The target is a reactive intermediate/imine deaminase from Actinomycetes.

Target sequence: MSDTTVIRTEGAPAPAHTFSQGIKKGNLLQVSGQGPMDPVTNKYIAEGDVREQTRRTLENVKAILEAGGASVEDVLMFRVYLTTRDDFAAMNDVYGEFIAANVPSGQLPCRTTVFVDLPHEVMLVEIDALAVTG

The binder is a nanobody, numbered sequentially rather than by an antibody scheme.

Starting sequence: QVQLQESGGGLVQPGGSLRLSCTASESLYSFYIMGWYRQISGKERELVARIYSFGNPADYSDSVKGRFTITRDNTKNTVYLQMNSLKRGDTAVYYCNAARFYEGRIENIWGQGTQVTVSS

Folding the sequences together gives this model.
């Protein structure tokens, strides 16, 4: 039997399509790409504001990590997807705040940042995460 | 070395007010977060309030919400904690903290602490 656990929480937006918020298998937890969606209203927020969108997106990732029994400090890799180079500095400022607030050891996870089209016109940013517990 | 200089502690009666100041030796934009922690005698150091450099709302512990306000003055490189409606349970050493990216990690910098005593 698989030791796979589907992670589901109301602290992050309901999945809009055929994917889970997160999947835990053994001590690995993959968080699906999150966008800047309000988990209560299920609407994208902060059109044109990558700082607020990054904050909301990271909080959605954090909620899924915690529902799976992990913390931000357990993250090995964040993948960040932006729609334009113009947003990199603002995203990175907010990302730095998030890591500083949530990683008491000060050790940084891996990160990849790329520039791509995203599934919804309001989205300026999407972020996924891979964590290892234990 | 970045240094944080706290001031403003002292003795105050219950219901009184104090304003703590924390001045950094460099621009506040060098830090992602500045904030105040406190250590009540016999307990672990705990977050009181923190303020972010790039637009996130300030965080407050539940025990001080509505009574304490954190603000910043970037021109003076100073963060303030306005403490109103002080209670005996607010007696503690208050520490300023700043967090920055430095040489491949997040570095936390601490002040030396300032005593706040709420007593009649």

The site combines a helical surface with a neighbouring loop. On the helical side, binder Tyr32, Tyr52 and Phe54 surround target Glu97, which hydrogen-bonds to binder Asn56 and the backbone of Ser53 and Phe54 in CDR2. Binder Ile33 covers target Ala100 and Ala101. On the loop side, CDR3 residues Phe101 and Ile106 rest against target Leu108. All structures and binding changes here are computed predictions, not laboratory measurements.

## Design 1

Tyr52Ala/Ser53Arg/Phe101Ser/Ile106Val is predicted to diminish binding greatly relative to the start. It removes the rings lying against target Glu97 and Leu108 and shortens another neighbour of that leucine. Lost packing is a plausible cause, but the complex cannot be modelled reliably, and no single edit can be blamed.

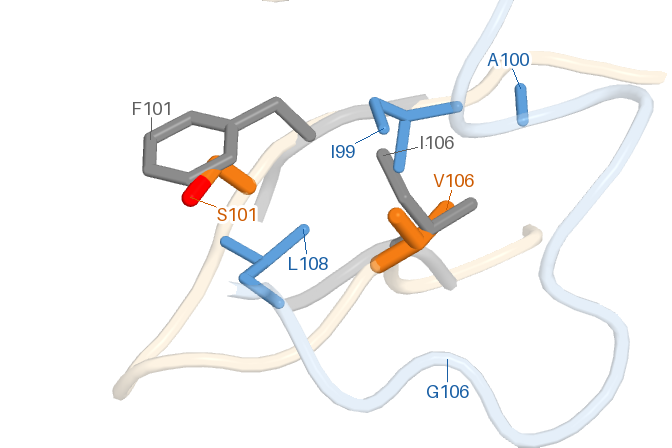
Ile106Val and Phe101Ser, with old side chains gray and new ones orange, beside target Ile99, Ala100, Gly106 and Leu108 in blue. Dashes in these pictures mark polar contacts in a single prediction; the text follows the consensus of the predictions, so the two can differ.

## Design 2

Tyr32Ile/Arg50Met/Tyr52Leu/Phe101Trp gives a large predicted loss. Both binder tyrosines around target Glu97 become aliphatic, a positive charge grazing target Ala101 disappears, and the ring against target Leu108 grows. The new contacts are uncertain, but hydrophobic character alone appears insufficient.

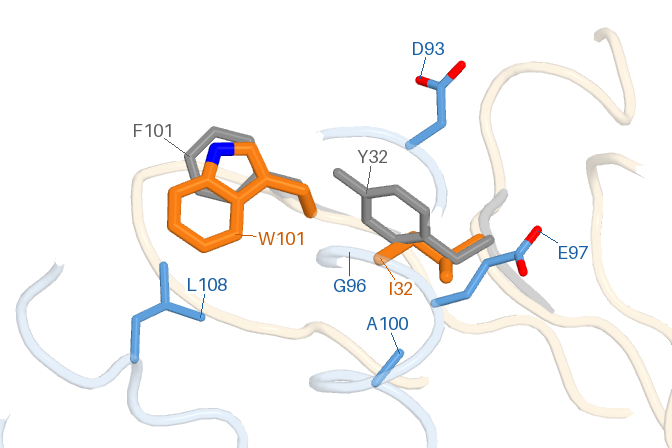
Tyr32Ile and Phe101Trp, overlaid on the earlier pose, near target Glu97, Ala100 and Leu108.

## Design 3

Tyr52Phe/Ile106Val is predicted to diminish binding. These conservative edits remove only a hydroxyl from the ring beside target Glu97 and one carbon from the side chain touching target Ala100, Gly106 and Leu108. Even so, the binder's placement becomes uncertain.

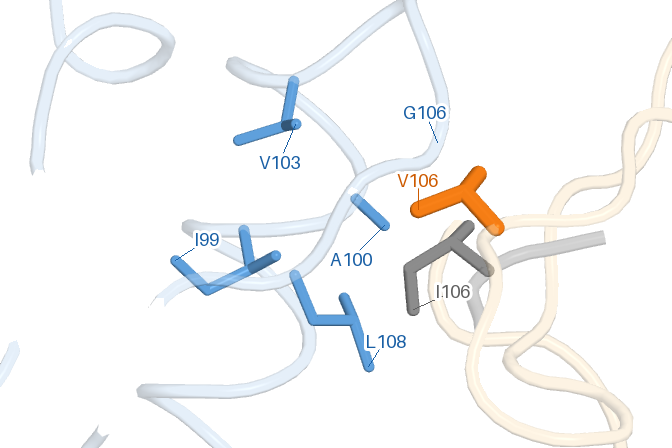
Ile106Val beside target Ala100, Val103, Gly106 and Leu108.

## Design 4

Ile106Val alone brings a predicted loss. The isoleucine spans target Ala100 and Leu108 while its backbone hydrogen-bonds to target Gly106. Valine may bridge helix and loop less well in this setting, though no dependable structure confirms it. The start remains the best design so far.

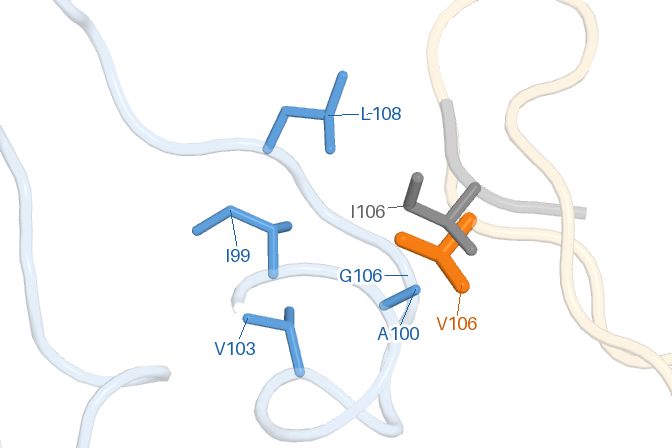
Ile106Val with target Ile99, Ala100, Gly106 and Leu108.

## Design 5

Ser53Lys/Asn108Ile is predicted to boost binding. Binder Lys53 keeps serine's backbone hydrogen bond to target Glu97, and binder position 108 has no consistent contact before or after. Nearby, binder Phe54 gains a backbone hydrogen bond to target Arg55, while binder Asn56 loses its bond to the glutamate. Lysine's charge may suit this acidic neighbourhood, but neither edit is tested alone. Both are carried forward.

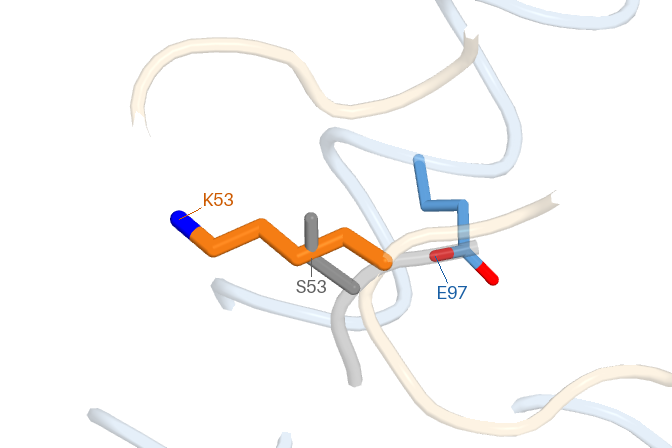
Ser53Lys beside target Glu97.

## Design 6

With Tyr32Phe/Tyr52Asp, predicted binding falls sharply. Both tyrosines lay against target Glu97; one loses its hydroxyl and the other becomes a short acid. Charge repulsion and lost packing are reasonable suspects, although the new arrangement is unresolved.

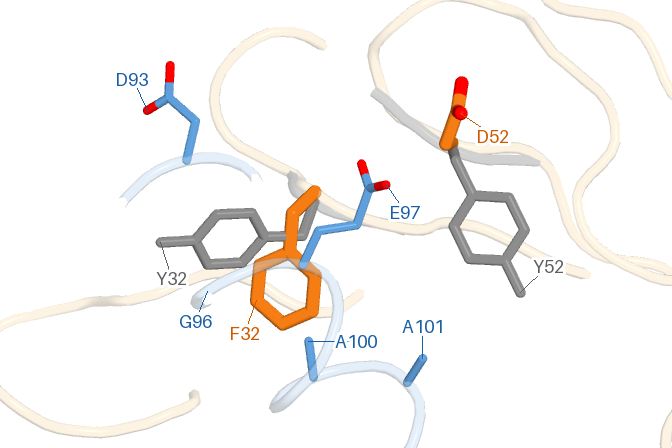
Tyr32Phe and Tyr52Asp, overlaid on the earlier pose, near target Asp93, Glu97 and Ala101.

## Design 7

Lys53Ser/Ala58Pro produces a large predicted loss. Serine returns where the binder backbone bonded to target Glu97, and proline restricts the backbone at a position with no regular target contact. Without a trustworthy model, the effects of charge and loop shape cannot be separated.

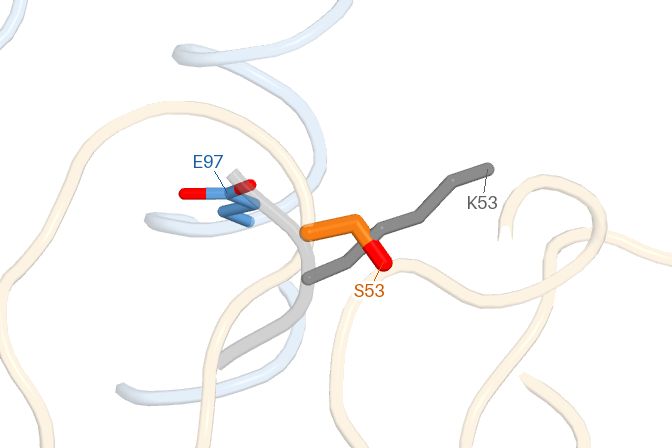
Lys53Ser beside target Glu97.

## Design 8

Tyr52Arg/Lys53Ser/Asn56Gly/Phe101Val is predicted to diminish binding severely. Arginine could in principle pair with target Glu97, but no credible complex emerges. The edits also remove the rings against target Glu97 and Leu108 and the side chain against target Arg55, perhaps sacrificing too much packing.

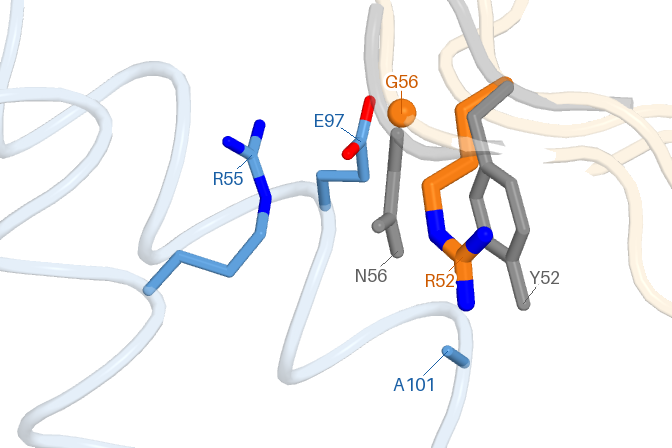
Tyr52Arg and Asn56Gly, overlaid on the earlier pose, near target Arg55, Glu97 and Ala101.

## Design 9

For Tyr32Trp/Phe54Tyr, the predicted loss is large. Binder Tyr32 lay over target Gly96, Glu97 and Ala100, and binder Phe54 over target Asp93 and Glu97. Both replacements are bigger, so they may crowd the helix, though their positions cannot be established.

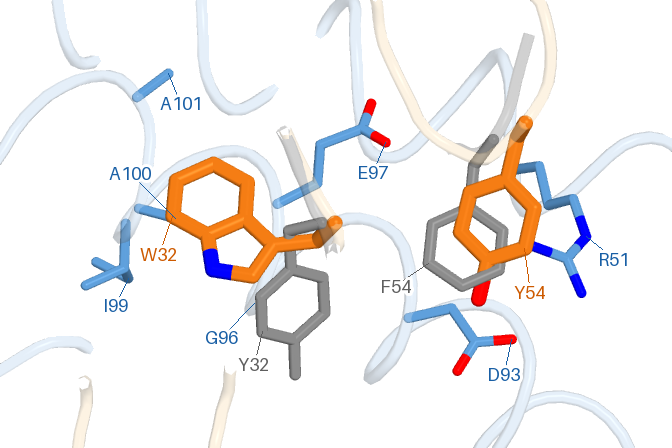
Phe54Tyr and Tyr32Trp, overlaid on the earlier pose, near target Arg51, Asp93, Glu97 and Ala100.

## Design 10

Tyr52Glu/Asn56Trp/Ile106Gln/Ile108Phe strongly diminishes predicted binding. It introduces an acid beside target Glu97, bulk beside target Arg55, and a polar amide where isoleucine met target Ala100 and Leu108. Binder position 108 had no stable contact to lose. Several mismatches are possible, and the model is too uncertain to distinguish them.

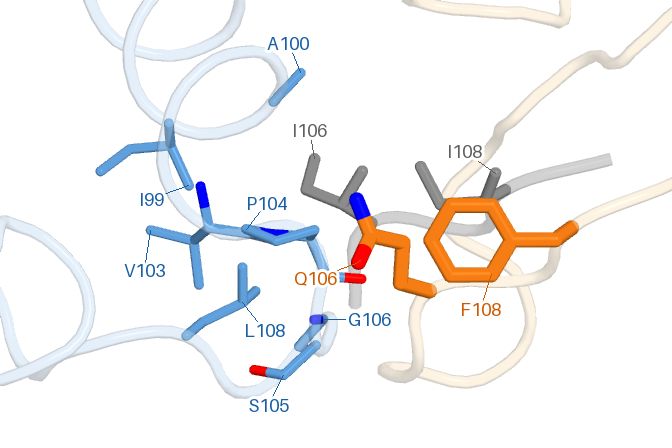
Ile106Gln and Ile108Phe near target Ala100, Val103, Pro104 and Leu108.

## Design 11

Gly55His yields a predicted gain. Glycine made no lasting contact, whereas histidine lies against target Arg55 and hydrogen-bonds to target Glu97. Binder Arg105 also settles against target Gly106. Histidine's flat, polar ring seems well suited to filling space among charged side chains. This edit joins Ser53Lys/Asn108Ile in the best design so far.

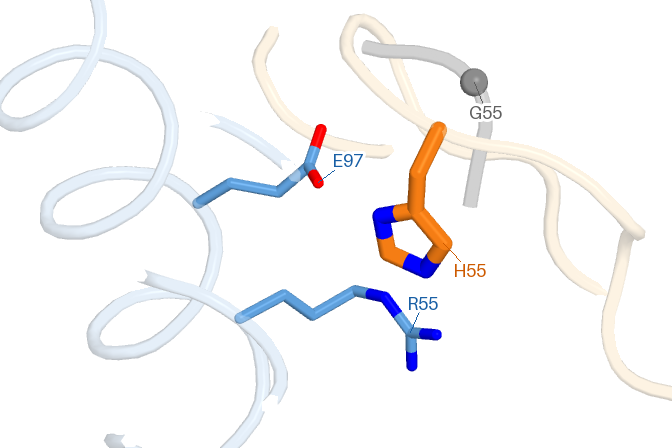
Gly55His beside target Arg55 and Glu97.

## Design 12

Ile106Val, made in this new background, is predicted to diminish binding. Valine preserves the packing against target Ala100 and Gly106 and the backbone bond to the latter, but no longer reaches target Leu108. That missing hydrophobic contact, with nothing to replace it, may explain the loss.

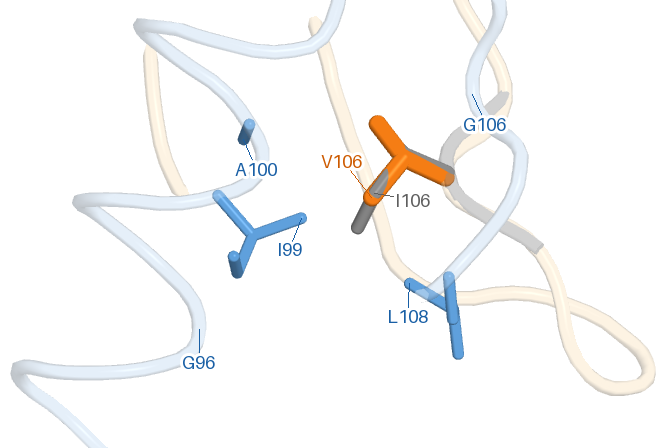
Ile106Val near target Gly96, Ala100, Gly106 and Leu108.

## Design 13

Ala58Pro/Ile106Val is predicted to boost binding. Valine again lacks isoleucine's contact with target Leu108, but now nestles against target Ala100, Val103 and Pro104, pairing its backbone with target Ser105 as well as Gly106. Binder His55 reaches target Arg51 and Glu52, exchanging its hydrogen bond to Glu97 for one to Glu52. Binder Lys53 loses its bond to target Glu97, and binder Tyr32 leaves target Ala100.

Only the proline distinguishes this from design 12. Since it makes no persistent contact itself, it probably acts through loop shape or binder orientation. Its presence in design 7 suggests that the benefit depends on context. Both edits are kept.

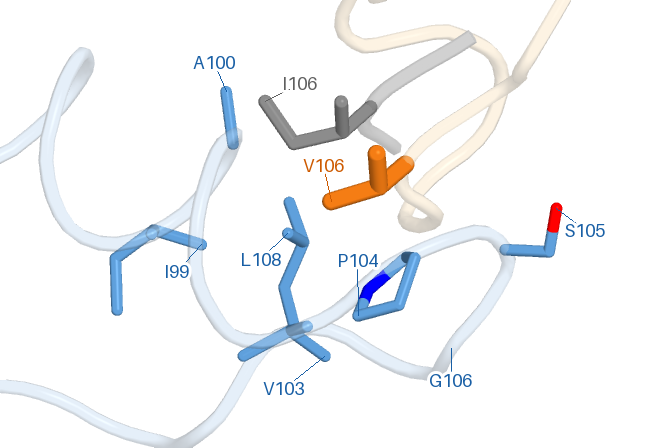
Ile106Val among target Ala100, Val103, Pro104, Ser105 and Gly106.

## Design 14

Tyr29Ser/Tyr52Phe/Asn56Thr/Glu103Gly brings a predicted gain. Binder Phe52 stays against target Glu97 and adds target Ala101. Binder Asn56 had by now regained hydrogen bonding to that glutamate, through backbone and side chain; threonine preserves both bonds but leaves target Arg55. Binder positions 29 and 103 have no regular contacts before or after.

Binder Gly104 and Arg105 also lose contacts with the target loop, so the interface does not fully explain the gain. All four edits are carried forward, with none credited individually.

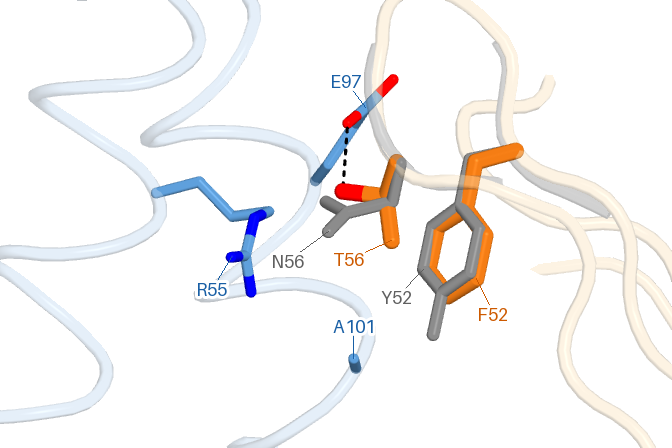
Asn56Thr and Tyr52Phe near target Arg55, Glu97 and Ala101.

## Design 15

Arg50Phe causes a large predicted loss. The arginine only brushed target Ala101, and phenylalanine makes no sustained contact. However, binder His55 loses target Glu52 and Arg55, even as CDR3 recovers contacts with the target loop. Binder Arg50 may therefore matter indirectly, by supporting the position of CDR2.

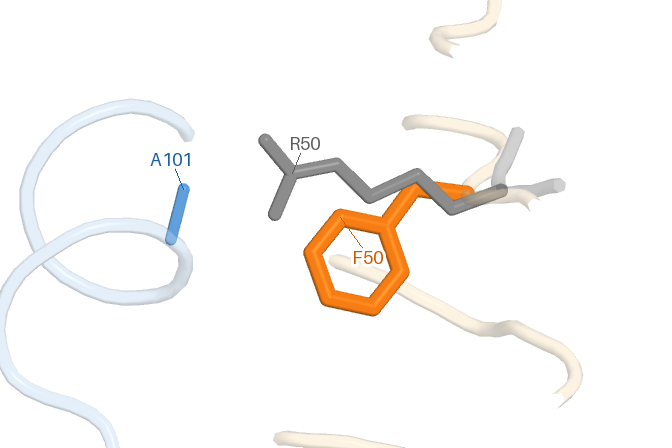
Arg50Phe beside target Ala101.

## Design 16

Arg50Val/Ala99Ser is predicted to diminish binding greatly. Serine skims target Ala100 just as alanine did, while valine loses arginine's marginal contact. Binder His55 again parts from target Glu52 and Arg55, and new hydrogen bonds from binder Thr56, Gly104 and Arg105 apparently cannot compensate. This fits a supporting role for the arginine, though the serine may contribute.

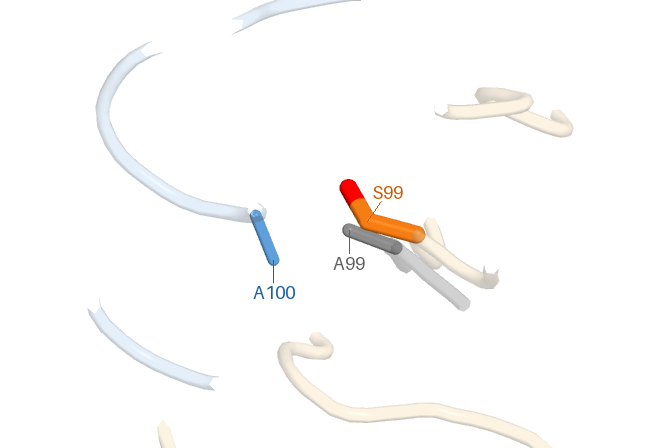
Ala99Ser beside target Ala100.

## Design 17

Tyr32Phe/Arg50Phe leads to a steep predicted loss. The ring that covered target Gly96 and Glu97 loses its hydroxyl, and the binder can no longer be placed reliably. Because Arg50Phe is already damaging alone, this reveals little about the hydroxyl.

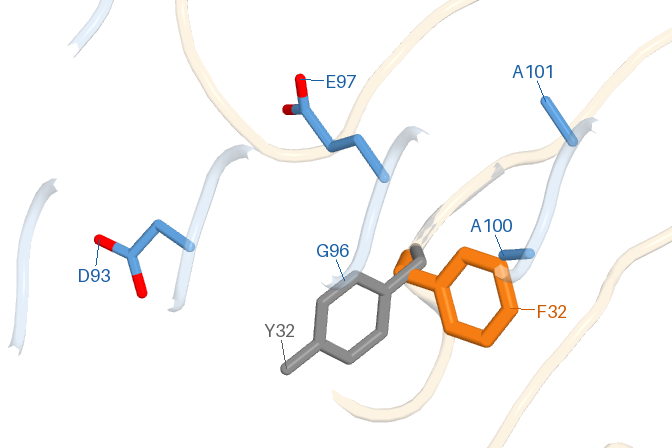
Tyr32Phe, overlaid on the earlier pose, near target Gly96, Glu97 and Ala100.

## Design 18

With Phe52His/Phe54Ala/Ala99Val/Val106Tyr, binding is predicted to diminish sharply. One ring beside target Glu97 becomes polar and another disappears. Meanwhile, bulk is added near target Ala100, including a tyrosine where valine fitted against target Ile99, Ala100 and Val103. Lost packing and crowding are both plausible, but the resulting geometry is unclear.

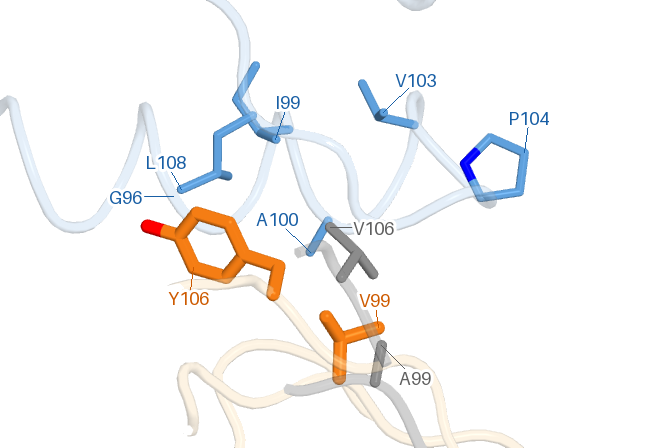
Val106Tyr and Ala99Val near target Ile99, Ala100, Val103 and Pro104.

## What the target wants

Design 14 is the best overall, with a large predicted gain over the start and a confidently modelled interface. It carries Tyr29Ser/Tyr52Phe/Ser53Lys/Gly55His/Asn56Thr/Ala58Pro/Glu103Gly/Ile106Val/Asn108Ile.

Final sequence: QVQLQESGGGLVQPGGSLRLSCTASESLSSFYIMGWYRQISGKERELVARIFKFHTPPDYSDSVKGRFTITRDNTKNTVYLQMNSLKRGDTAVYYCNAARFYGGRVEIIWGQGTQVTVSS

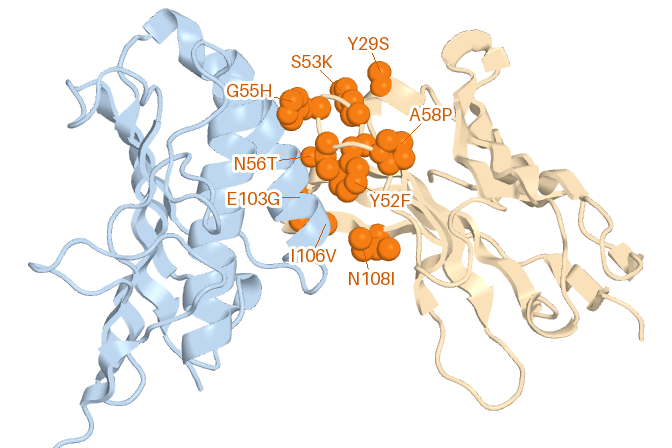
The final complex, with the target pale blue, the binder pale orange and side chains that differ from the start as orange spheres.

The predictions favor enclosing target Glu97 with aromatic rings at binder positions 32, 52 and 54, while the binder backbone at 54 to 56 and a small polar side chain at 56 supply hydrogen bonds. Histidine at binder position 55 extends this patch to target Arg51, Glu52, Arg55 and Val94.

Toward the target loop, they favor hydrophobic side chains: binder Ile33 on target Ala100 and Ala101, binder Phe101 between the helix and target Leu108, and binder Ile108 on target Pro104. Binder position 106 suits a branched aliphatic residue whose backbone pairs with target Gly106, with valine favored only alongside binder Pro58.

The predictions argue against replacing binder Arg50, despite its minimal contact. Less firmly, since these edits come in groups, they disfavor acids at binder position 52, removing or enlarging the interface rings, and polar or bulky residues at binder position 106.